# Minibinder substitutions against an ImmA/IrrE family metallo-endopeptidase

The target is an ImmA/IrrE family metallo-endopeptidase from Microbacteriaceae, or possibly one domain of it.

Target sequence: MGLTVVHAPIRTAHELWLPERNTIVVRSGLRRVHDRSALAHGIAHAMLGHEDARPKHEVQADRVAASNLIDLDECREVMKWAPDCARLARELDVSTRLARVFLNVHGLAG

Starting binder: QFHLSFKIEDANPKQRKKLEKLLKKLFKVAKLAKSGDKKIRKELKKAFQKVVDYMVEVKEEYLAKKAQ

Backbone model:
């Protein structure tokens, strides 16, 4: 398979994609929801075949991660009573960042 | 090289075999999902979440053993 996943005390972000080594580096010590969301973002890089680190690749990886972690019908149901993004993210078991990405992709952010 | 607290390669052989199976399935479905088929996209989401959630589970089992 060739994919490597490591947890390390990185400081620059929750997750780092190293395309030259086909490696996902996740910040150690993250709470489960952030660990889960960081891993999803890294897996998205691998699925998309990203061979370098570019800003558009980060946007694409966020969109793939959010779309695969969040169910639209469930999101709409939770939004009926959890209108702020932080509460929505908690109920959907994703980071606030990925919840916001999902809302933007589906035109629900506003 | 990063200072490491845990690597997926530190998973036991049974866990590594399961991870490889889940990853193989995920990438196979991801290729098929390029067609835009709604059923295949549902399968993609399921396969994606299985990989992510199992990776978290393996790490949590590792940390629980280390803390005991």
């Amino acid at each position: 398979m060739g994919l490597t996943v490591v947890h390390a005390p990185i400081r620059t972000a929750h997750e780092l994609w190293l395309p030259e080594r086909n490696t996902i580096v996740v910040r150690s010590g993250l709470r489960r929801v952030h660990d889960r969301s960081a891993l999803a973002h890294g897996i998205a890089h691998a699925m998309l075949g990203h061979e370098d680190a570019r800003p558009k690749h980060e946007v694409q990886a966020d969109r793939v991660a959010a779309s695969n972690l969040i169910d639209l019908d469930e999101c709409r149901e939770v939004m009926k009573w959890a209108p702020d993004c932080a509460r929505l993210a908690r109920e959907l078991d994703v980071s606030t960042r990925l919840a916001r990405v999902f809302l933007n992709v589906h035109g629900l952010a506003g | 090289q990063f200072h490491l607290s845990f690597k997926i390669e530190d998973a036991n052989p049974k866990q590594r075999k399961k991870l490889e199976k889940l990853l193989k399935k995920l990438f196979k479905v991801a290729k098929l999902a390029k067609s835009g088929d709604k059923k295949i996209r549902k399968e993609l989401k399921k396969a994606f979440q299985k990989v992510v959630d199992y990776m978290v589970e393996v790490k949590e089992e590792y940390l629980a053993k280390k803390a005991q």

All structures and binding outcomes here are computed, and none is measured.

## 1. K45→M + F48→M

On the binder's second helix, K45 touches target N68, hydrogen-bonds to the I70 backbone and salt-bridges D71. F48 rests against target A40, I43, M47, N68 and L69.

Predicted binding is preserved, and the starting design remains the current lead. M45 gives up the polar bonds, while M48 keeps target A40, I43 and N68. Flexible, nonpolar methionine may cover enough of this patch to replace the ring.

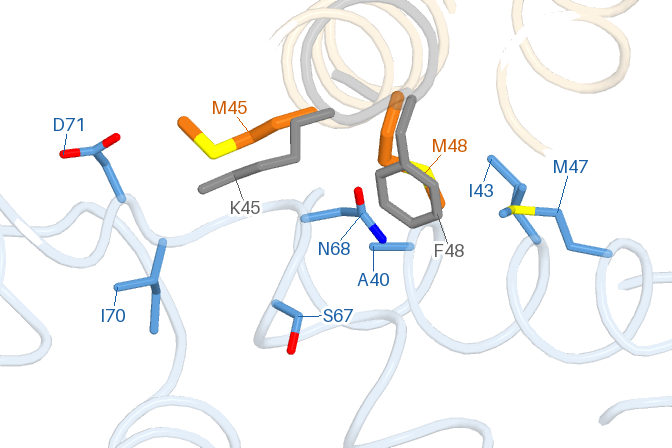
K45→M + F48→M near target I43, M47, N68 and D71, with old side chains gray, new ones orange and target residues blue. Here and below, any dashes link polar atoms that lie close in one sampled model; only those that persist from model to model count as bonds in the text.

## 2. F48→L + Q49→I

Binder F48 covers the hydrophobic patch around target I43, and neighboring Q49 hydrogen-bonds to the target N68 backbone.

The variant brings no predicted gain or loss and is set aside. L48 retains target I43 and N68, while I49 loses the hydrogen bond and only grazes the surface. Leucine appears adequate here despite its shorter reach.

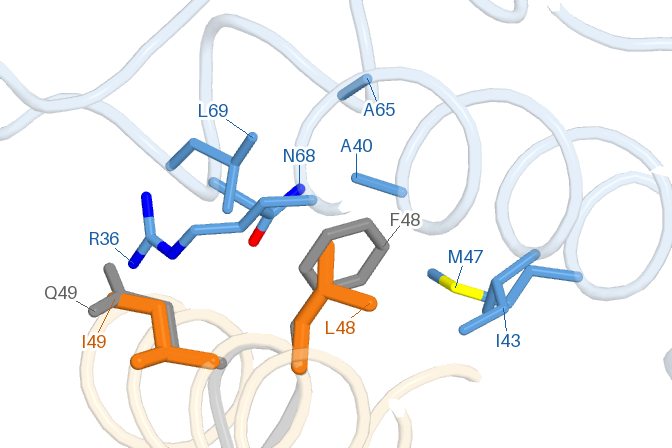
F48→L + Q49→I beside target I43, N68 and L69.

## 3. S5→N + E9→P + K59→R

In the binder's N-terminal loop, S5 hydrogen-bonds to target H7, and E9 brushes target T4 and V5. On the second helix, K59 touches target H7 and salt-bridges D35.

These substitutions are expected to strengthen the complex, and the candidate becomes the current lead. The loop shifts along the target strand: N5 makes a backbone bond with target L3, K7 pairs with L3 and V5, and P9 lies against V6. R59 keeps target H7 but loses the salt bridge. The new register may fit better, though no substitution can be credited alone.

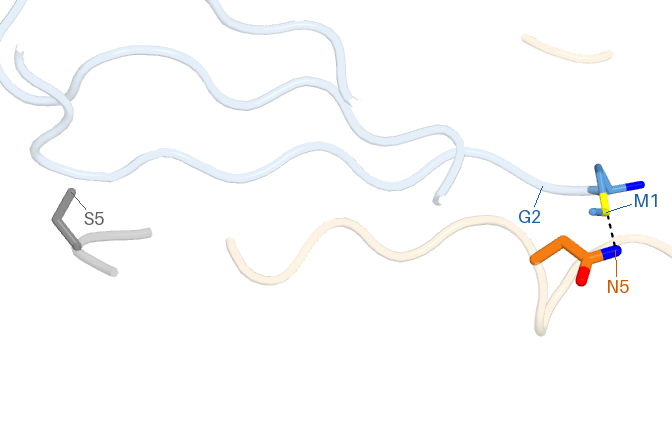
S5→N near target M1 and G2, with the old binder laid onto the new pose.

## 4. K45→E + V52→F

Binder K45 bonds to target I70 and D71, while V52, in the second helix, sits against target R36 and A40.

Predicted affinity worsens sharply, so the candidate is dropped. E45 has no lasting contact, plausibly because target D71 repels it. F52 extends to target L39, I43, N68 and L69, but binder F48 loses L69 and Q49 loses its hydrogen bond, suggesting crowding.

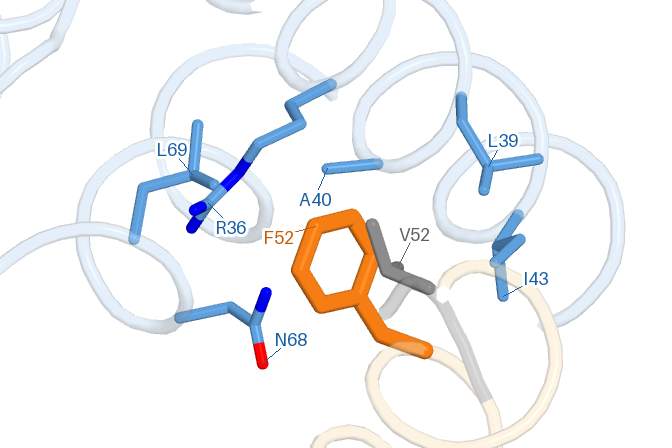
V52→F among target R36, L39, A40, I43, N68 and L69.

## 5. K7→R + A30→Y

Binder K7 pairs through its backbone with target L3 and V5 and touches T4. A30, in the first helix, barely reaches target M47.

The complex is predicted to form about as readily, and the lead stands. R7 keeps the same contacts, as backbone bonding would allow. Y30 meets target M47 while binder L44 loses it, perhaps an even trade.

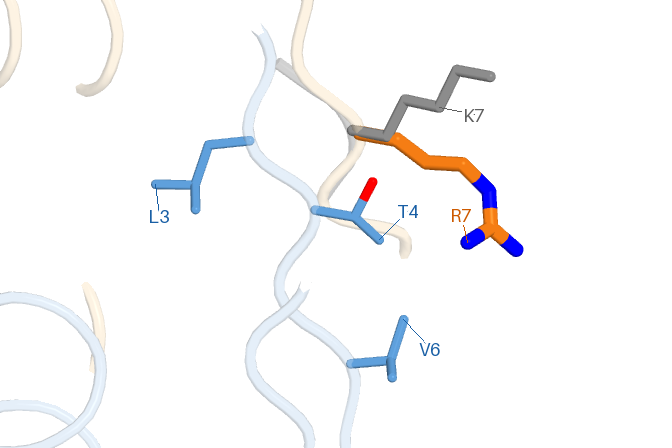
K7→R beside target L3, T4 and V6.

## 6. N5→I + A30→D + K45→L

Binder N5 bonds to the target L3 backbone, A30 skims target M47, and K45 engages target N68, I70 and D71.

Modelled recognition roughly equals that of the current lead, which stays. I5 keeps the backbone bond, and D30 touches target M47. L45 loses lysine's polar bonds, but binder R41 now bonds to target S67 and N68, and binder K42 pairs with D71, possibly compensating.

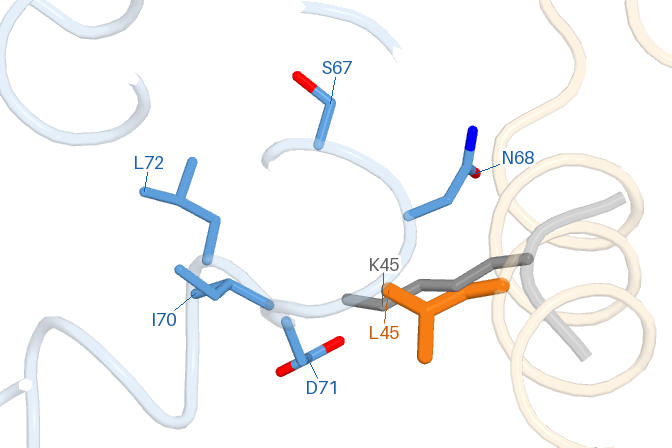
K45→L near target S67, N68, I70 and D71.

## 7. F6→Y + F48→V + D53→E

Binder F6, in the loop, leans on target L3. F48 spans the patch from target A40 to L69, and D53 salt-bridges target R36.

Predicted binding is impaired, and nothing carries forward. Y6 and E53 keep their partners, but V48 reaches only target M47 and N68. Short, β-branched valine probably underfills the patch and also suits a helix less well.

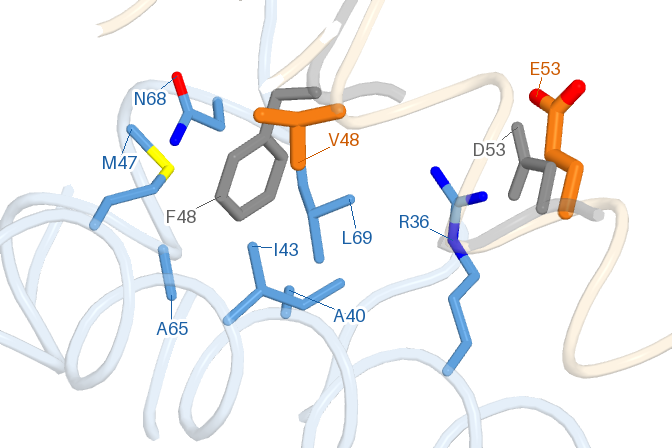
F48→V + D53→E facing target R36, I43, M47 and N68.

## 8. F6→I + F48→I + V56→L

Binder F6 contacts target L3, F48 covers the I43 patch, and V56, in the second helix, lies against target R32 and R36.

This variant is a drop, predicted to bind far worse. I6 scarcely meets target L3, I48 keeps only M47 and N68, and L56 spreads to D35 and L39. Like valine, isoleucine at 48 misses target I43, which leucine and methionine reach. Shape may therefore matter, although the other substitutions could contribute.

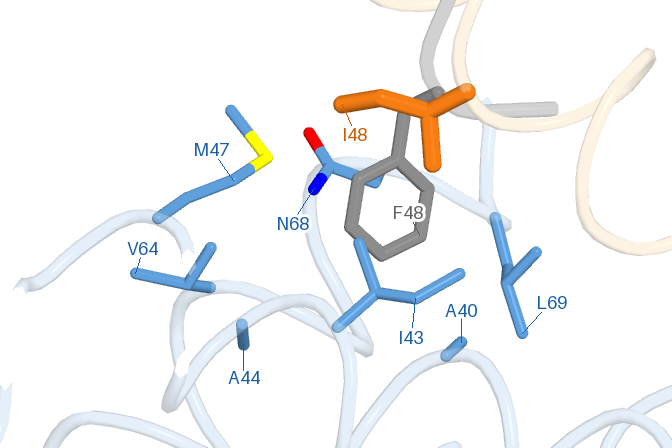
F48→I by target A40, I43, M47, N68 and L69.

## 9. A33→S + K42→R

Neither binder A33, in the first helix, nor K42, in the second, has a stable target contact.

The pair is expected to leave the complex essentially unchanged and is not kept. Both new residues also stay clear of the target, consistent with mild changes outside the interface.

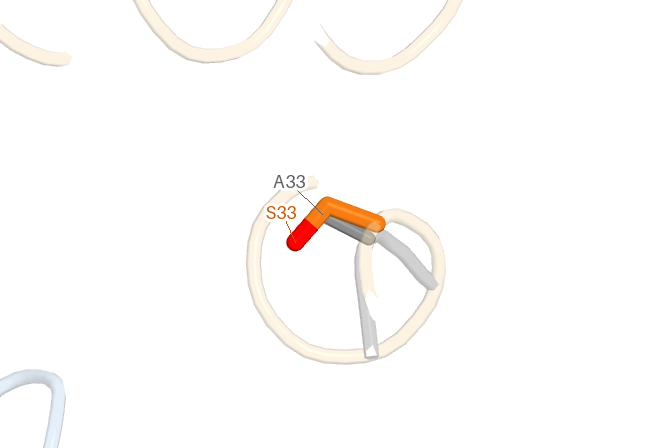
A33→S, with no target residue near enough to draw.

## 10. N5→M + L26→V + R59→K

Binder N5 bonds to the target L3 backbone, L26 in the first helix touches target M47, and R59 rests on target H7.

Computed affinity worsens, so the lead holds. V26 keeps target M47, and K59 restores the D35 salt bridge. However, M5 moves to target V6, and binder F6 and K7 lose target L3. The disturbed strand pairing may outweigh the recovered charge pair.

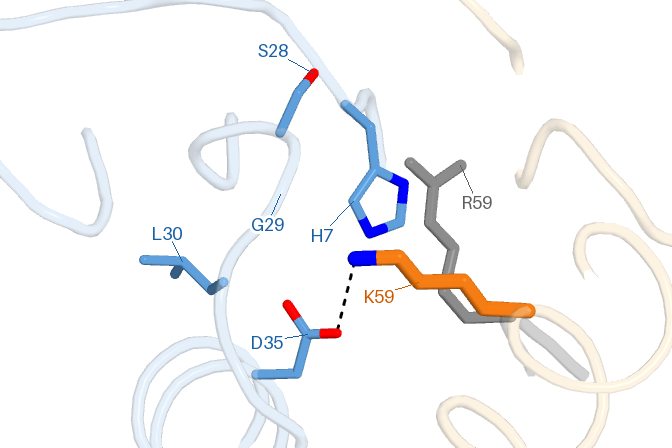
R59→K near target H7 and D35.

## 11. N5→D + V52→L

Binder N5 pairs with target L3, and V52 fits against target R36 and A40.

The complex is predicted to form less readily, and the candidate is discarded. D5 keeps the backbone bond. L52 adds target L39, I43 and L69, while binder F48 loses A65 and V51 loses I43. As with phenylalanine, bulk at 52 may displace its neighbors, though the new charge at 5 could also matter.

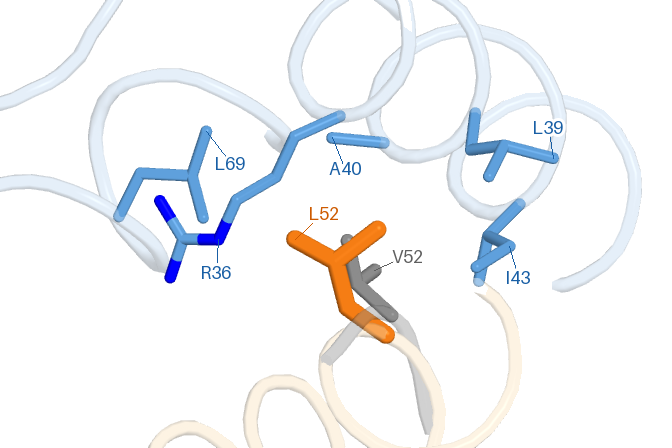
V52→L among target R36, L39, A40, I43 and L69.

## 12. D10→V + F48→D

Binder D10, in the loop, hydrogen-bonds to target H7, and F48 occupies the largely nonpolar patch around target I43.

Predicted recognition is far poorer than in the current lead, which is retained. The binder cannot be placed reliably, so its new contacts are unknown. Burying aspartate against nonpolar residues is probably costly, and valine cannot make D10's side-chain hydrogen bonds.

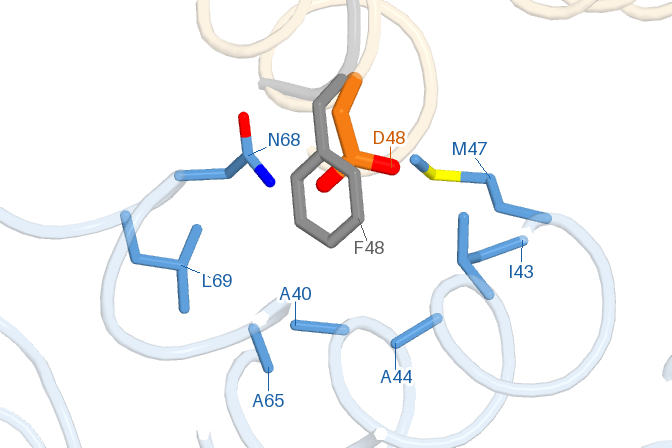
F48→D near target I43, M47 and L69, with the variant laid onto the earlier design's pose.

## 13. R59→M + E60→D

Late in the binder's second helix, R59 touches target H7 and E60 salt-bridges target R32.

Modelled binding is severely impaired, and both substitutions are rejected. M59 contacts target H7, D35 and L39, and D60 keeps the salt bridge. Meanwhile, binder K7, I8 and P9 lose their packing on the target strand. Removing the positive charge near target D35 may also hurt, but the cause is not isolated.

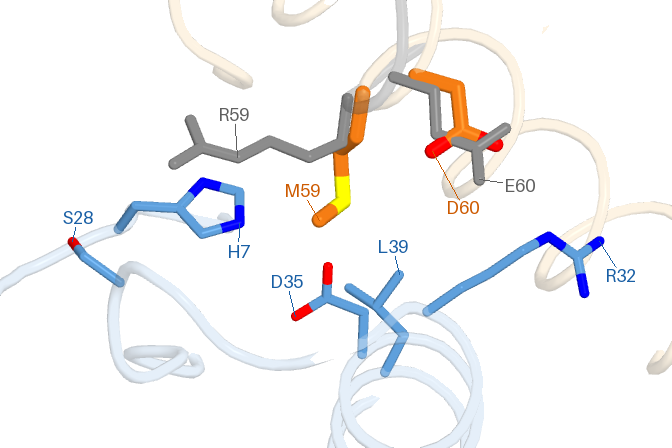
R59→M + E60→D near target H7, R32, D35 and L39.

## 14. L4→P + K7→R

Binder L4, in the loop, has no persistent target contact. K7 pairs with target L3 and V5 and touches T4.

This variant is a keeper, predicted to bind better, and becomes the current lead. P4 stays off the target, and R7 repeats lysine's contacts. Binder H3 gains target M1, while N5 loses its backbone bond and L44 loses target M47. These contacts do not clearly explain the gain. Since K7→R brought none alongside A30→Y, proline may help by stiffening the loop, but it is not tested alone.

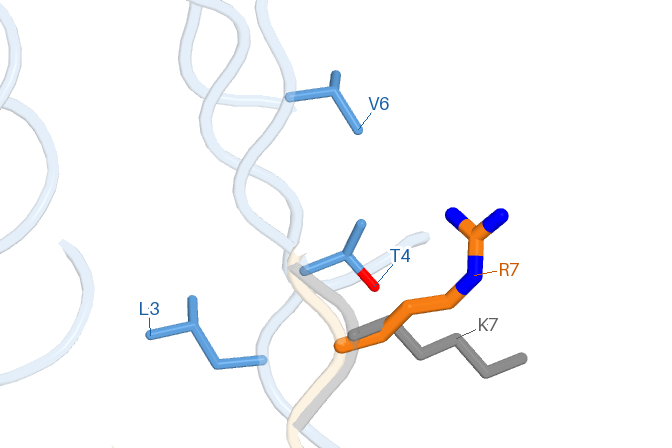
K7→R alongside target L3, T4 and V6.

## 15. F6→V + L63→V

Binder F6 lies against target L3, while L63, near the end of the second helix, makes no regular contact.

The complex is expected to be about as strong, so the lead is unchanged. V6 only brushes target L3, and V63 remains away from the interface. Binder N5 regains its backbone bond as D10 loses target H7. The ring at 6 appears dispensable.

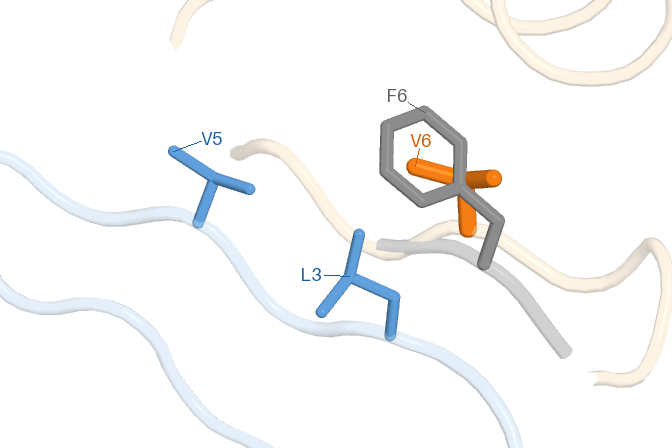
F6→V beside target L3 and V5.

## 16. F27→W + L44→P + K45→V

Binder F27, in the first helix, contacts target A46 and M47. L44 grazes target M47 and N68, and K45 touches N68 and bonds to the I70 backbone.

Predicted affinity worsens, and the candidate is not adopted. W27 keeps its partners, P44 barely meets target N68, and V45 touches N68 and D71 without the I70 bond. Binder Q49 switches its hydrogen bond from target N68 to L69. Proline followed by valine may distort the helix that carries F48.

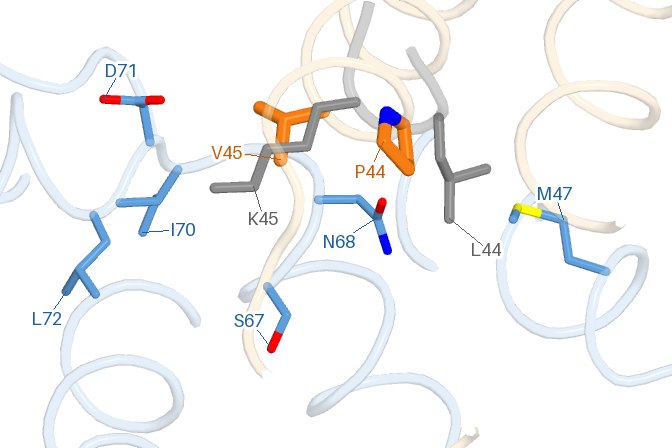
L44→P + K45→V near target M47, N68, I70 and D71.

## What the target favors

The best design overall is candidate 14, which carries L4→P + S5→N + K7→R + E9→P + K59→R. It has a confidently modelled interface and is predicted to bind better than the start.

Final binder: QFHPNFRIPDANPKQRKKLEKLLKKLFKVAKLAKSGDKKIRKELKKAFQKVVDYMVEVREEYLAKKAQ

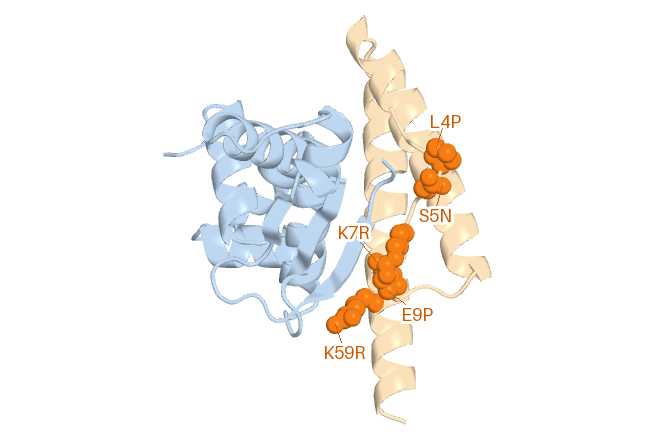
The final complex, with the target pale blue, the binder pale orange and side chains that differ from the start as orange spheres.

The predictions favor a binder loop running along the target strand, with R7 bonding to the backbone of target L3 and V5, I8 and P9 resting on V5 and V6, and D10 bonding to H7. Both predicted gains introduce a loop proline, though always with other substitutions.

On the second helix, they favor phenylalanine, methionine or leucine at 48, reaching target I43, and compact valine at 52. Binder V51, M55 and V56 extend this nonpolar face, while L26 and F27 from the first helix cover target M47. At the edges, the best design has acidic residues at 53 and 60 facing target R36 and R32, and arginine at 59 against H7. Position 45 tolerates lysine, methionine or leucine.

Judging from combined substitutions, the predictions disfavor β-branched or acidic residues at 48, extra bulk at 52, glutamate at 45, proline at 44, and methionine at 59 paired with aspartate at 60.